Q: The target is a lipoprotein with this sequence: MKYKKLSVVTIISMSLLAGCFAPKPEKELYTAFENAAKQEKVMFENVKKLEELEGKGHELYAQILEDGKENNEAVKEQLDAAIKNVAAREEVLKKEKDALDKAQKEMKSVEDHIKQLEDKKLTAPAKKVNDAYKNRYESFKKMDASYKESLKLEKELYTMLQEKETKLKLISEKVTMINGYYQEIDAQQQEFNTFTKQYNEEKMNFYKKADIKIQEEKK

The starting minibinder is: MDKGPPVPDLLTDEEFDKLEKIYEDYVEYIEEEAEENEDIDPEDPILNFFLKLLVIAIKLSAKKQ

A: All structures and binding effects here are computed predictions, with no experimental measurement behind them.

Q: In what direction, if any, would Glu20Leu, Asn48Thr and Leu53Ser move binding?

A: Downward, by prediction. The binder's first helix trades a charge for a hydrophobic group at 20, while its second gains a branched threonine and loses a leucine. Neither design docks reliably, so contacts cannot explain the result. The start remains the parent sequence, the one being mutated.

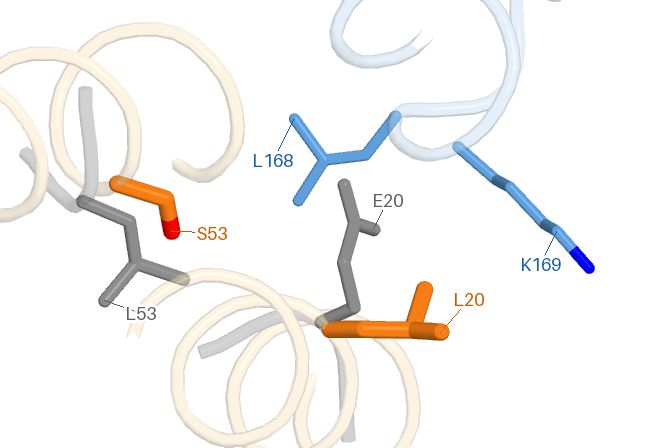
Glu20Leu and Leu53Ser, with old side chains gray, new ones orange, and target Leu168 and Lys169 blue. In every panel, a dashed line is a polar contact in that particular model; the text counts only contacts that most of the models share.

Q: Briefly: Lys3Arg, Asp44Pro and Leu51Tyr, and binding?

A: They are predicted to impair it. The binder's N-terminal loop keeps its positive charge at 3, and its second helix takes a rigid proline and a bulky aromatic ring. With the placement uncertain, no single mutation can be blamed.

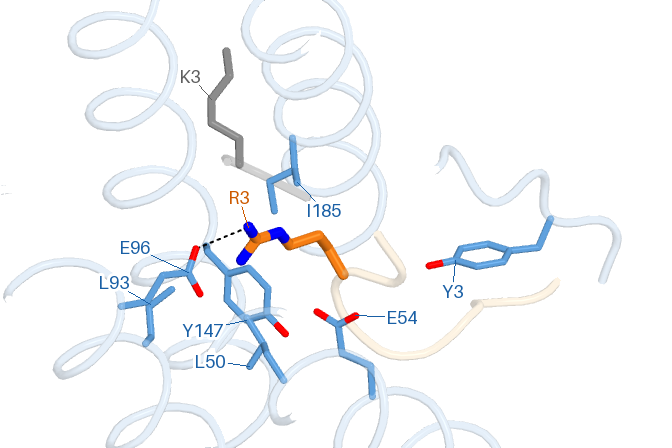
Lys3Arg, with target residues including Glu54, Tyr147 and Ile185.

Q: Choose one label for Leu51Lys: beneficial, detrimental or neutral.

A: Detrimental to predicted binding. A hydrophobic side chain on the second helix becomes long and charged. That may remove useful nonpolar surface, though there are no dependable contacts to confirm it.

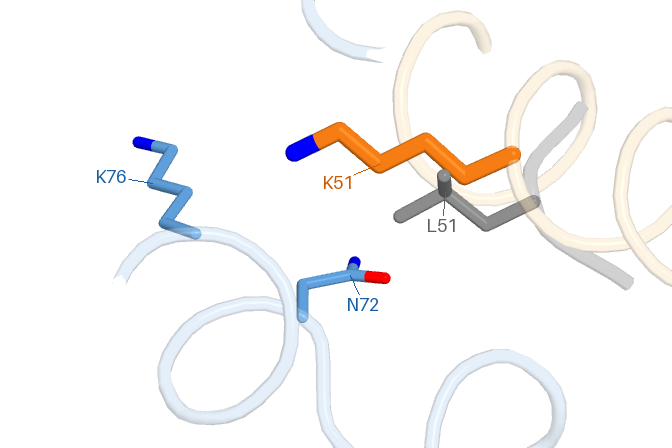
Leu51Lys, with target Asn72 and Lys76.

Q: Is the Val55Glu mutant worth synthesizing if my goal is tighter binding?

A: No, it is expected to bind worse. A carboxylate replaces a compact nonpolar group on the second helix. Where either meets the target is unresolved, so the cause is unclear.

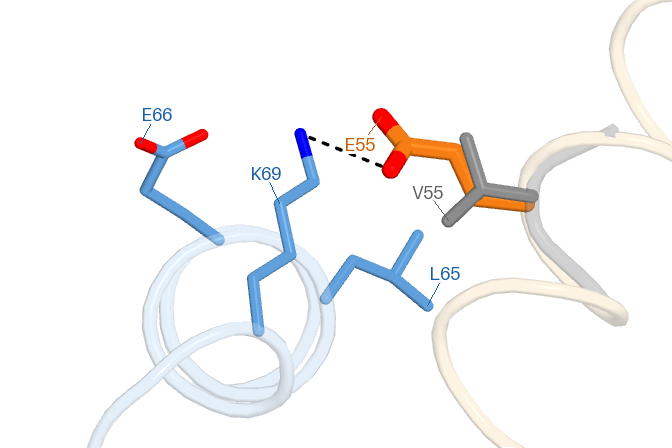
Val55Glu, with target Leu65, Glu66 and Lys69.

Q: Say what Leu19Gly and Ile46Tyr do to the interaction.

A: They loosen it in the model. Glycine removes a side chain and may destabilize the first helix, while tyrosine adds bulk to the second. That is only general chemistry, since the binder still has no clear position.

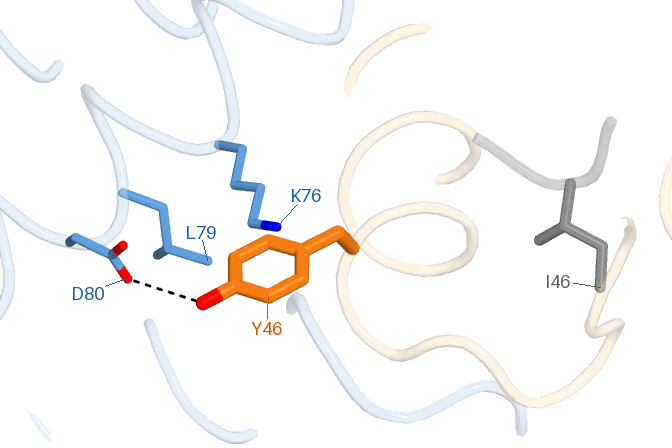
Ile46Tyr, with target Lys76, Leu79 and Asp80.

Q: Would Asp9Pro, Glu43Pro and Phe50Val be a gain or a loss for binding?

A: A predicted loss. Prolines replace acidic residues in the binder's loop and second helix, and that helix also loses an aromatic ring. The complex is too uncertain to show which change matters.

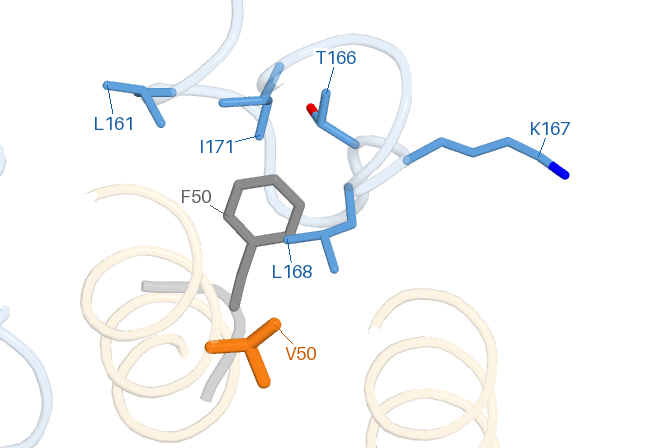
Phe50Val, with target Leu161, Thr166, Lys167, Leu168 and Ile171.

Q: Which way, if any, would Gly4Lys, Phe16Ile and Asn48Ser move binding?

A: Downward, as computed. The loop gains a positive charge, the first helix loses a ring, and the second gets a smaller polar residue. No trustworthy contacts account for this, and the parent sequence is still the start.

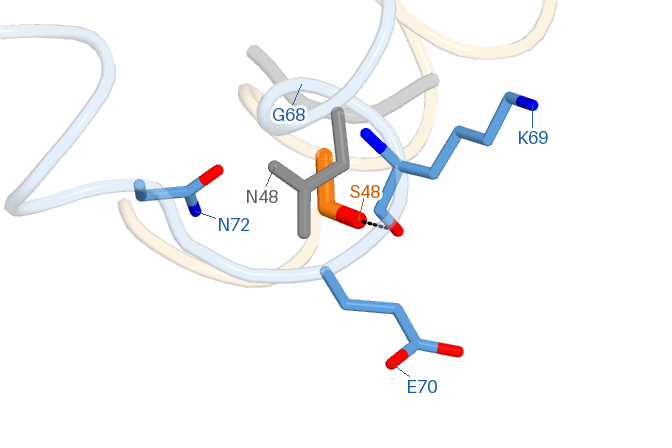
Asn48Ser, with target Gly68, Lys69, Glu70 and Asn72.

Q: In brief, what do Gly4Leu and Leu47Ile do for binding?

A: They greatly improve predicted binding, and this mutant becomes the parent sequence. The previously unplaced binder now settles on a defined site. In its loop, Leu4 nestles against target Tyr61, Val175 and Ile178, with a backbone hydrogen bond to Asn179. On its second helix, Ile47 touches target Lys76. Leucine plausibly covers a hydrophobic patch that glycine cannot, although the two mutations share the credit.

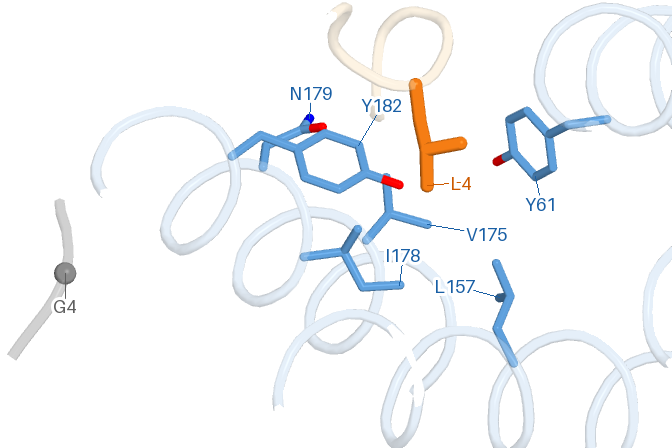
Gly4Leu, with target residues including Tyr61, Val175, Ile178 and Asn179.

Q: Is Asp2Met with Leu53Glu beneficial, detrimental or neutral?

A: Detrimental, the model says. In the binder's loop, Asp2 only grazes target Lys5 and Tyr182, whereas Met2 rests against Glu54, Gly57 and Tyr182. But binder Leu53 leans on target Leu168, which Glu53 hardly reaches. Losing that hydrophobic pairing may outweigh the methionine's new contacts.

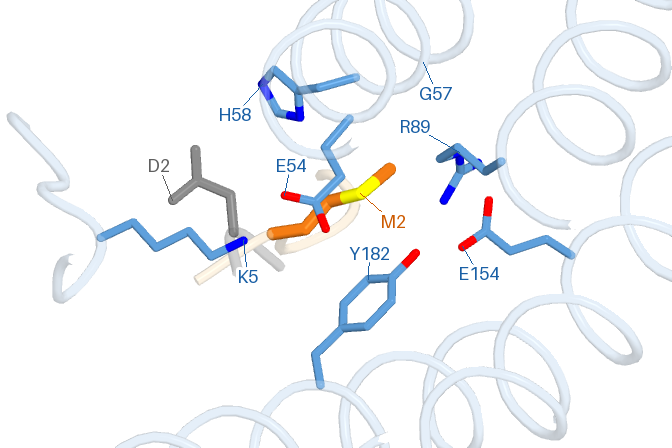
Asp2Met, with target residues including Lys5, Glu54, Gly57 and Tyr182.

Q: For tighter binding, is a mutant with Glu20Phe, Glu31Tyr and Asp44Met worth making?

A: No, its predicted binding is worse. On the binder's first helix, Phe20 loses glutamate's hydrogen bond to the backbone of target Leu168, and Tyr31 replaces a salt bridge to target Lys164 with a hydrogen bond and packing. Binder Met44 touches target Glu73 and Lys76 but gives up the salt bridge to the latter. The first helix's lost polar contacts could be responsible, though nothing isolates them.

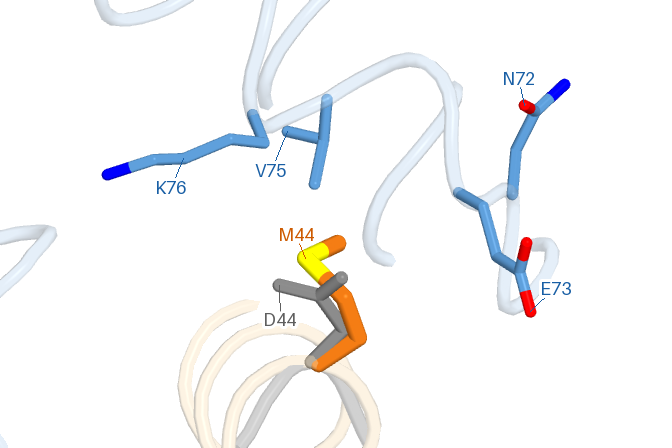
Asp44Met, with target Asn72, Glu73, Val75 and Lys76.

Q: What does Leu4Lys do to the interaction?

A: It sharply loosens the modelled interaction. Binder Leu4 lies against target Tyr61, Val175 and Ile178, and with lysine there the whole binder loses its defined placement. A charged group probably suits that nonpolar patch poorly. As the only mutation, it shows how much this parent sequence depends on position 4.

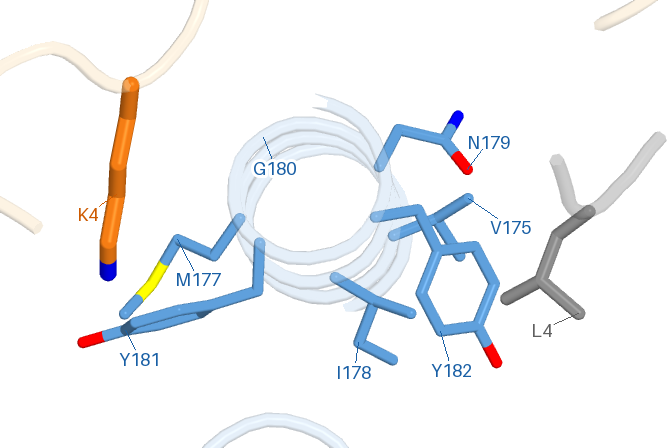
Leu4Lys, with target residues including Val175, Ile178, Asn179 and Tyr182.

Q: Would Val55Leu be a gain or a loss?

A: A large loss in predicted binding. Binder Val55 contacts target Leu65, while the leucine mutant cannot be placed reliably. Both side chains are hydrophobic, so size or shape may matter here. The longer glutamate also fares worse than valine, which fits that reading.

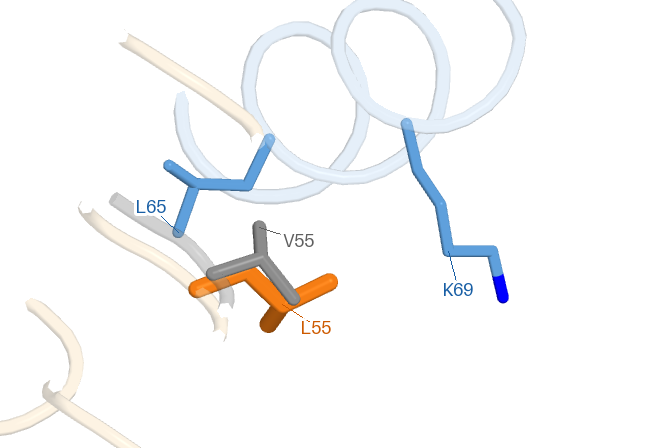
Val55Leu, with target Leu65 and Lys69.

Q: In what direction, if any, would Glu20Asp, Asp44Leu and Asn48Leu move binding?

A: Strongly upward in the prediction, and all three enter the parent sequence. Binder Asn48 only brushes the target, but Leu48 sits against its Asn71 and Val75. Binder Leu44 trades the salt bridge with target Lys76 for packing against Glu73. Binder Asp20 no longer packs against target Leu168, yet keeps the hydrogen bond to its backbone and the contact with Lys167.

Nearby, binder Ile47 and Leu51 gain contacts with target Gln162 and Leu161, respectively. A better-seated second helix may explain the improvement, though the mutations cannot be credited separately.

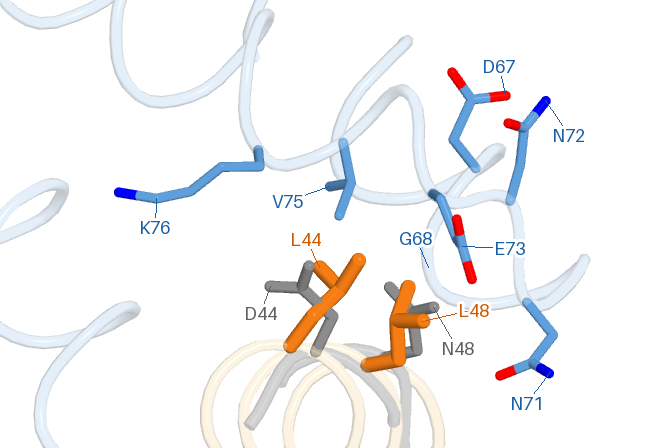
Asn48Leu and Asp44Leu, with target residues including Asn71, Glu73, Val75 and Lys76.

Q: Briefly: Leu4Ser, Asp13Asn and Leu51Ala, and binding?

A: They severely impair computed binding, leaving no dependable docking. In the parent sequence, Leu4 covers the hydrophobic patch around target Tyr61, Asp13 on the first helix forms a salt bridge with target Lys169, and Leu51 meets target Ile64, Gly68, Val75 and Leu161. Shrinking both leucines and removing the charge probably takes away several supports at once.

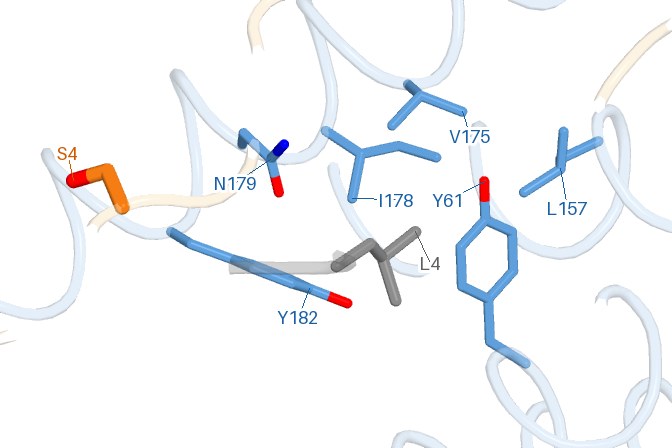
Leu4Ser, with target residues including Tyr61, Val175, Ile178 and Tyr182.

Q: Which label fits Asp13Arg, Asp20Glu and Glu43Asp: beneficial, detrimental or neutral?

A: Strongly detrimental, by prediction. Binder Arg13 puts a positive charge beside target Lys169, where aspartate makes a salt bridge. Binder Glu20 adds a hydrogen bond to that lysine's backbone, and Asp43 pairs with target Lys164 instead of skimming Lys76. Elsewhere, the losses include the salt bridge from binder Glu24 to target Lys167. Repulsion at 13 is a likely contributor, but it is not tested alone.

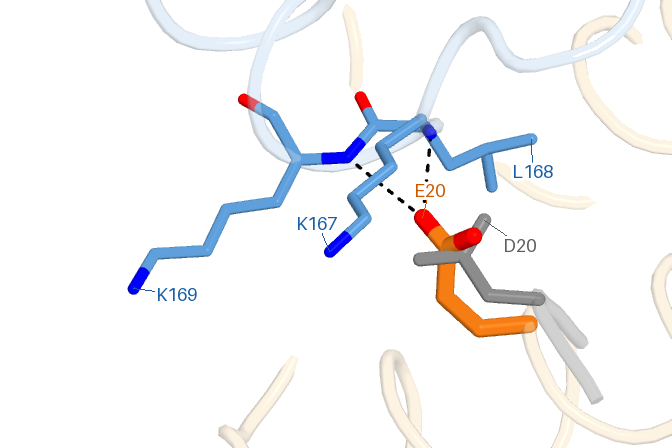
Asp20Glu, with target Lys167, Leu168 and Lys169.

Q: Is Pro5Leu worth synthesizing if I want tighter binding?

A: Yes, likely: predicted binding improves, and it joins the parent sequence. In the binder's loop, Pro5 touches only target Tyr61. Leu5 also reaches target His58, Val175 and Tyr182, and its backbone hydrogen bonds to Asn179.

The loop rearranges, with binder Leu4 shifting to target Asn179 and Gln183, which binder Lys3 leaves. Binder Pro6 gains a backbone hydrogen bond to target Tyr61, while Met1 loses one to target Asp186. Leu5 seems to take over its neighbor's role as hydrophobic anchor.

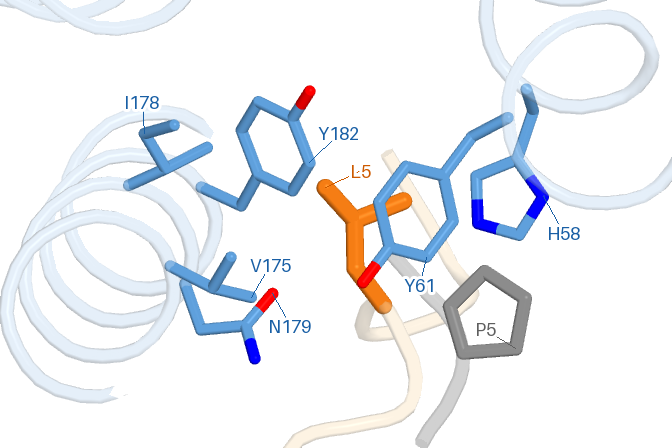
Pro5Leu, with target residues including His58, Tyr61, Val175 and Tyr182.

Q: Say what Leu4Val and Leu19Trp do to the interaction.

A: Nothing notable; the predicted interaction holds, and the parent sequence stays. Binder Val4 keeps the contact with target Asn179 but not Gln183, and Trp19 on the first helix meets target Leu168, as leucine does. Position 4 may tolerate a smaller side chain now that binder Leu5 occupies the hydrophobic patch.

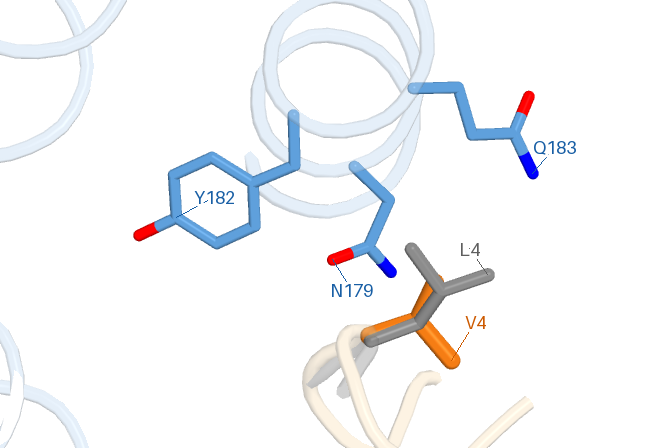
Leu4Val, with target Asn179, Tyr182 and Gln183.

Q: Which design ranks best overall?

A: The one carrying Gly4Leu, Pro5Leu, Glu20Asp, Asp44Leu, Leu47Ile and Asn48Leu, which is predicted to bind far better than the start. Its sequence is: MDKLLPVPDLLTDEEFDKLDKIYEDYVEYIEEEAEENEDIDPELPIILFFLKLLVIAIKLSAKKQ

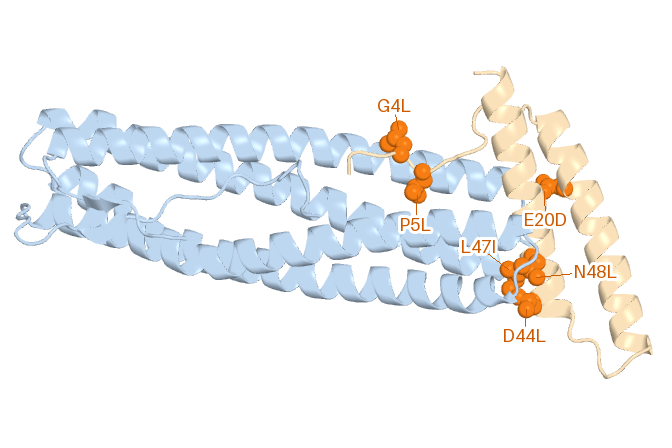
The final complex, with the target pale blue, the binder pale orange, and side chains that differ from the start as orange spheres.

Q: What does this target want from a binder?

A: The predictions favor a hydrophobic loop anchor against target Tyr61, Val175 and Tyr182, best supplied here by binder Leu5 with Leu4 beside it. They also favor a nonpolar face on the binder's second helix: Leu48 and Leu51 at target Val75, Phe50 and Leu54 at target Leu168 and Ile171, and compact Val55 at target Leu65.

Acidic binder residues complete the modelled interface, with Asp13, Glu24, Glu31 and Glu43 pairing with target Lys169, Lys167, Lys164 and Lys76, respectively, and Asp20 bonding to the backbone of target Leu168.

Single mutations argue against lysine at binder position 4 or 51, and against leucine or glutamate at 55. With less certainty, the combined mutants argue against a positive charge at 13, small residues at 4 and 51, and polar replacements for Leu53.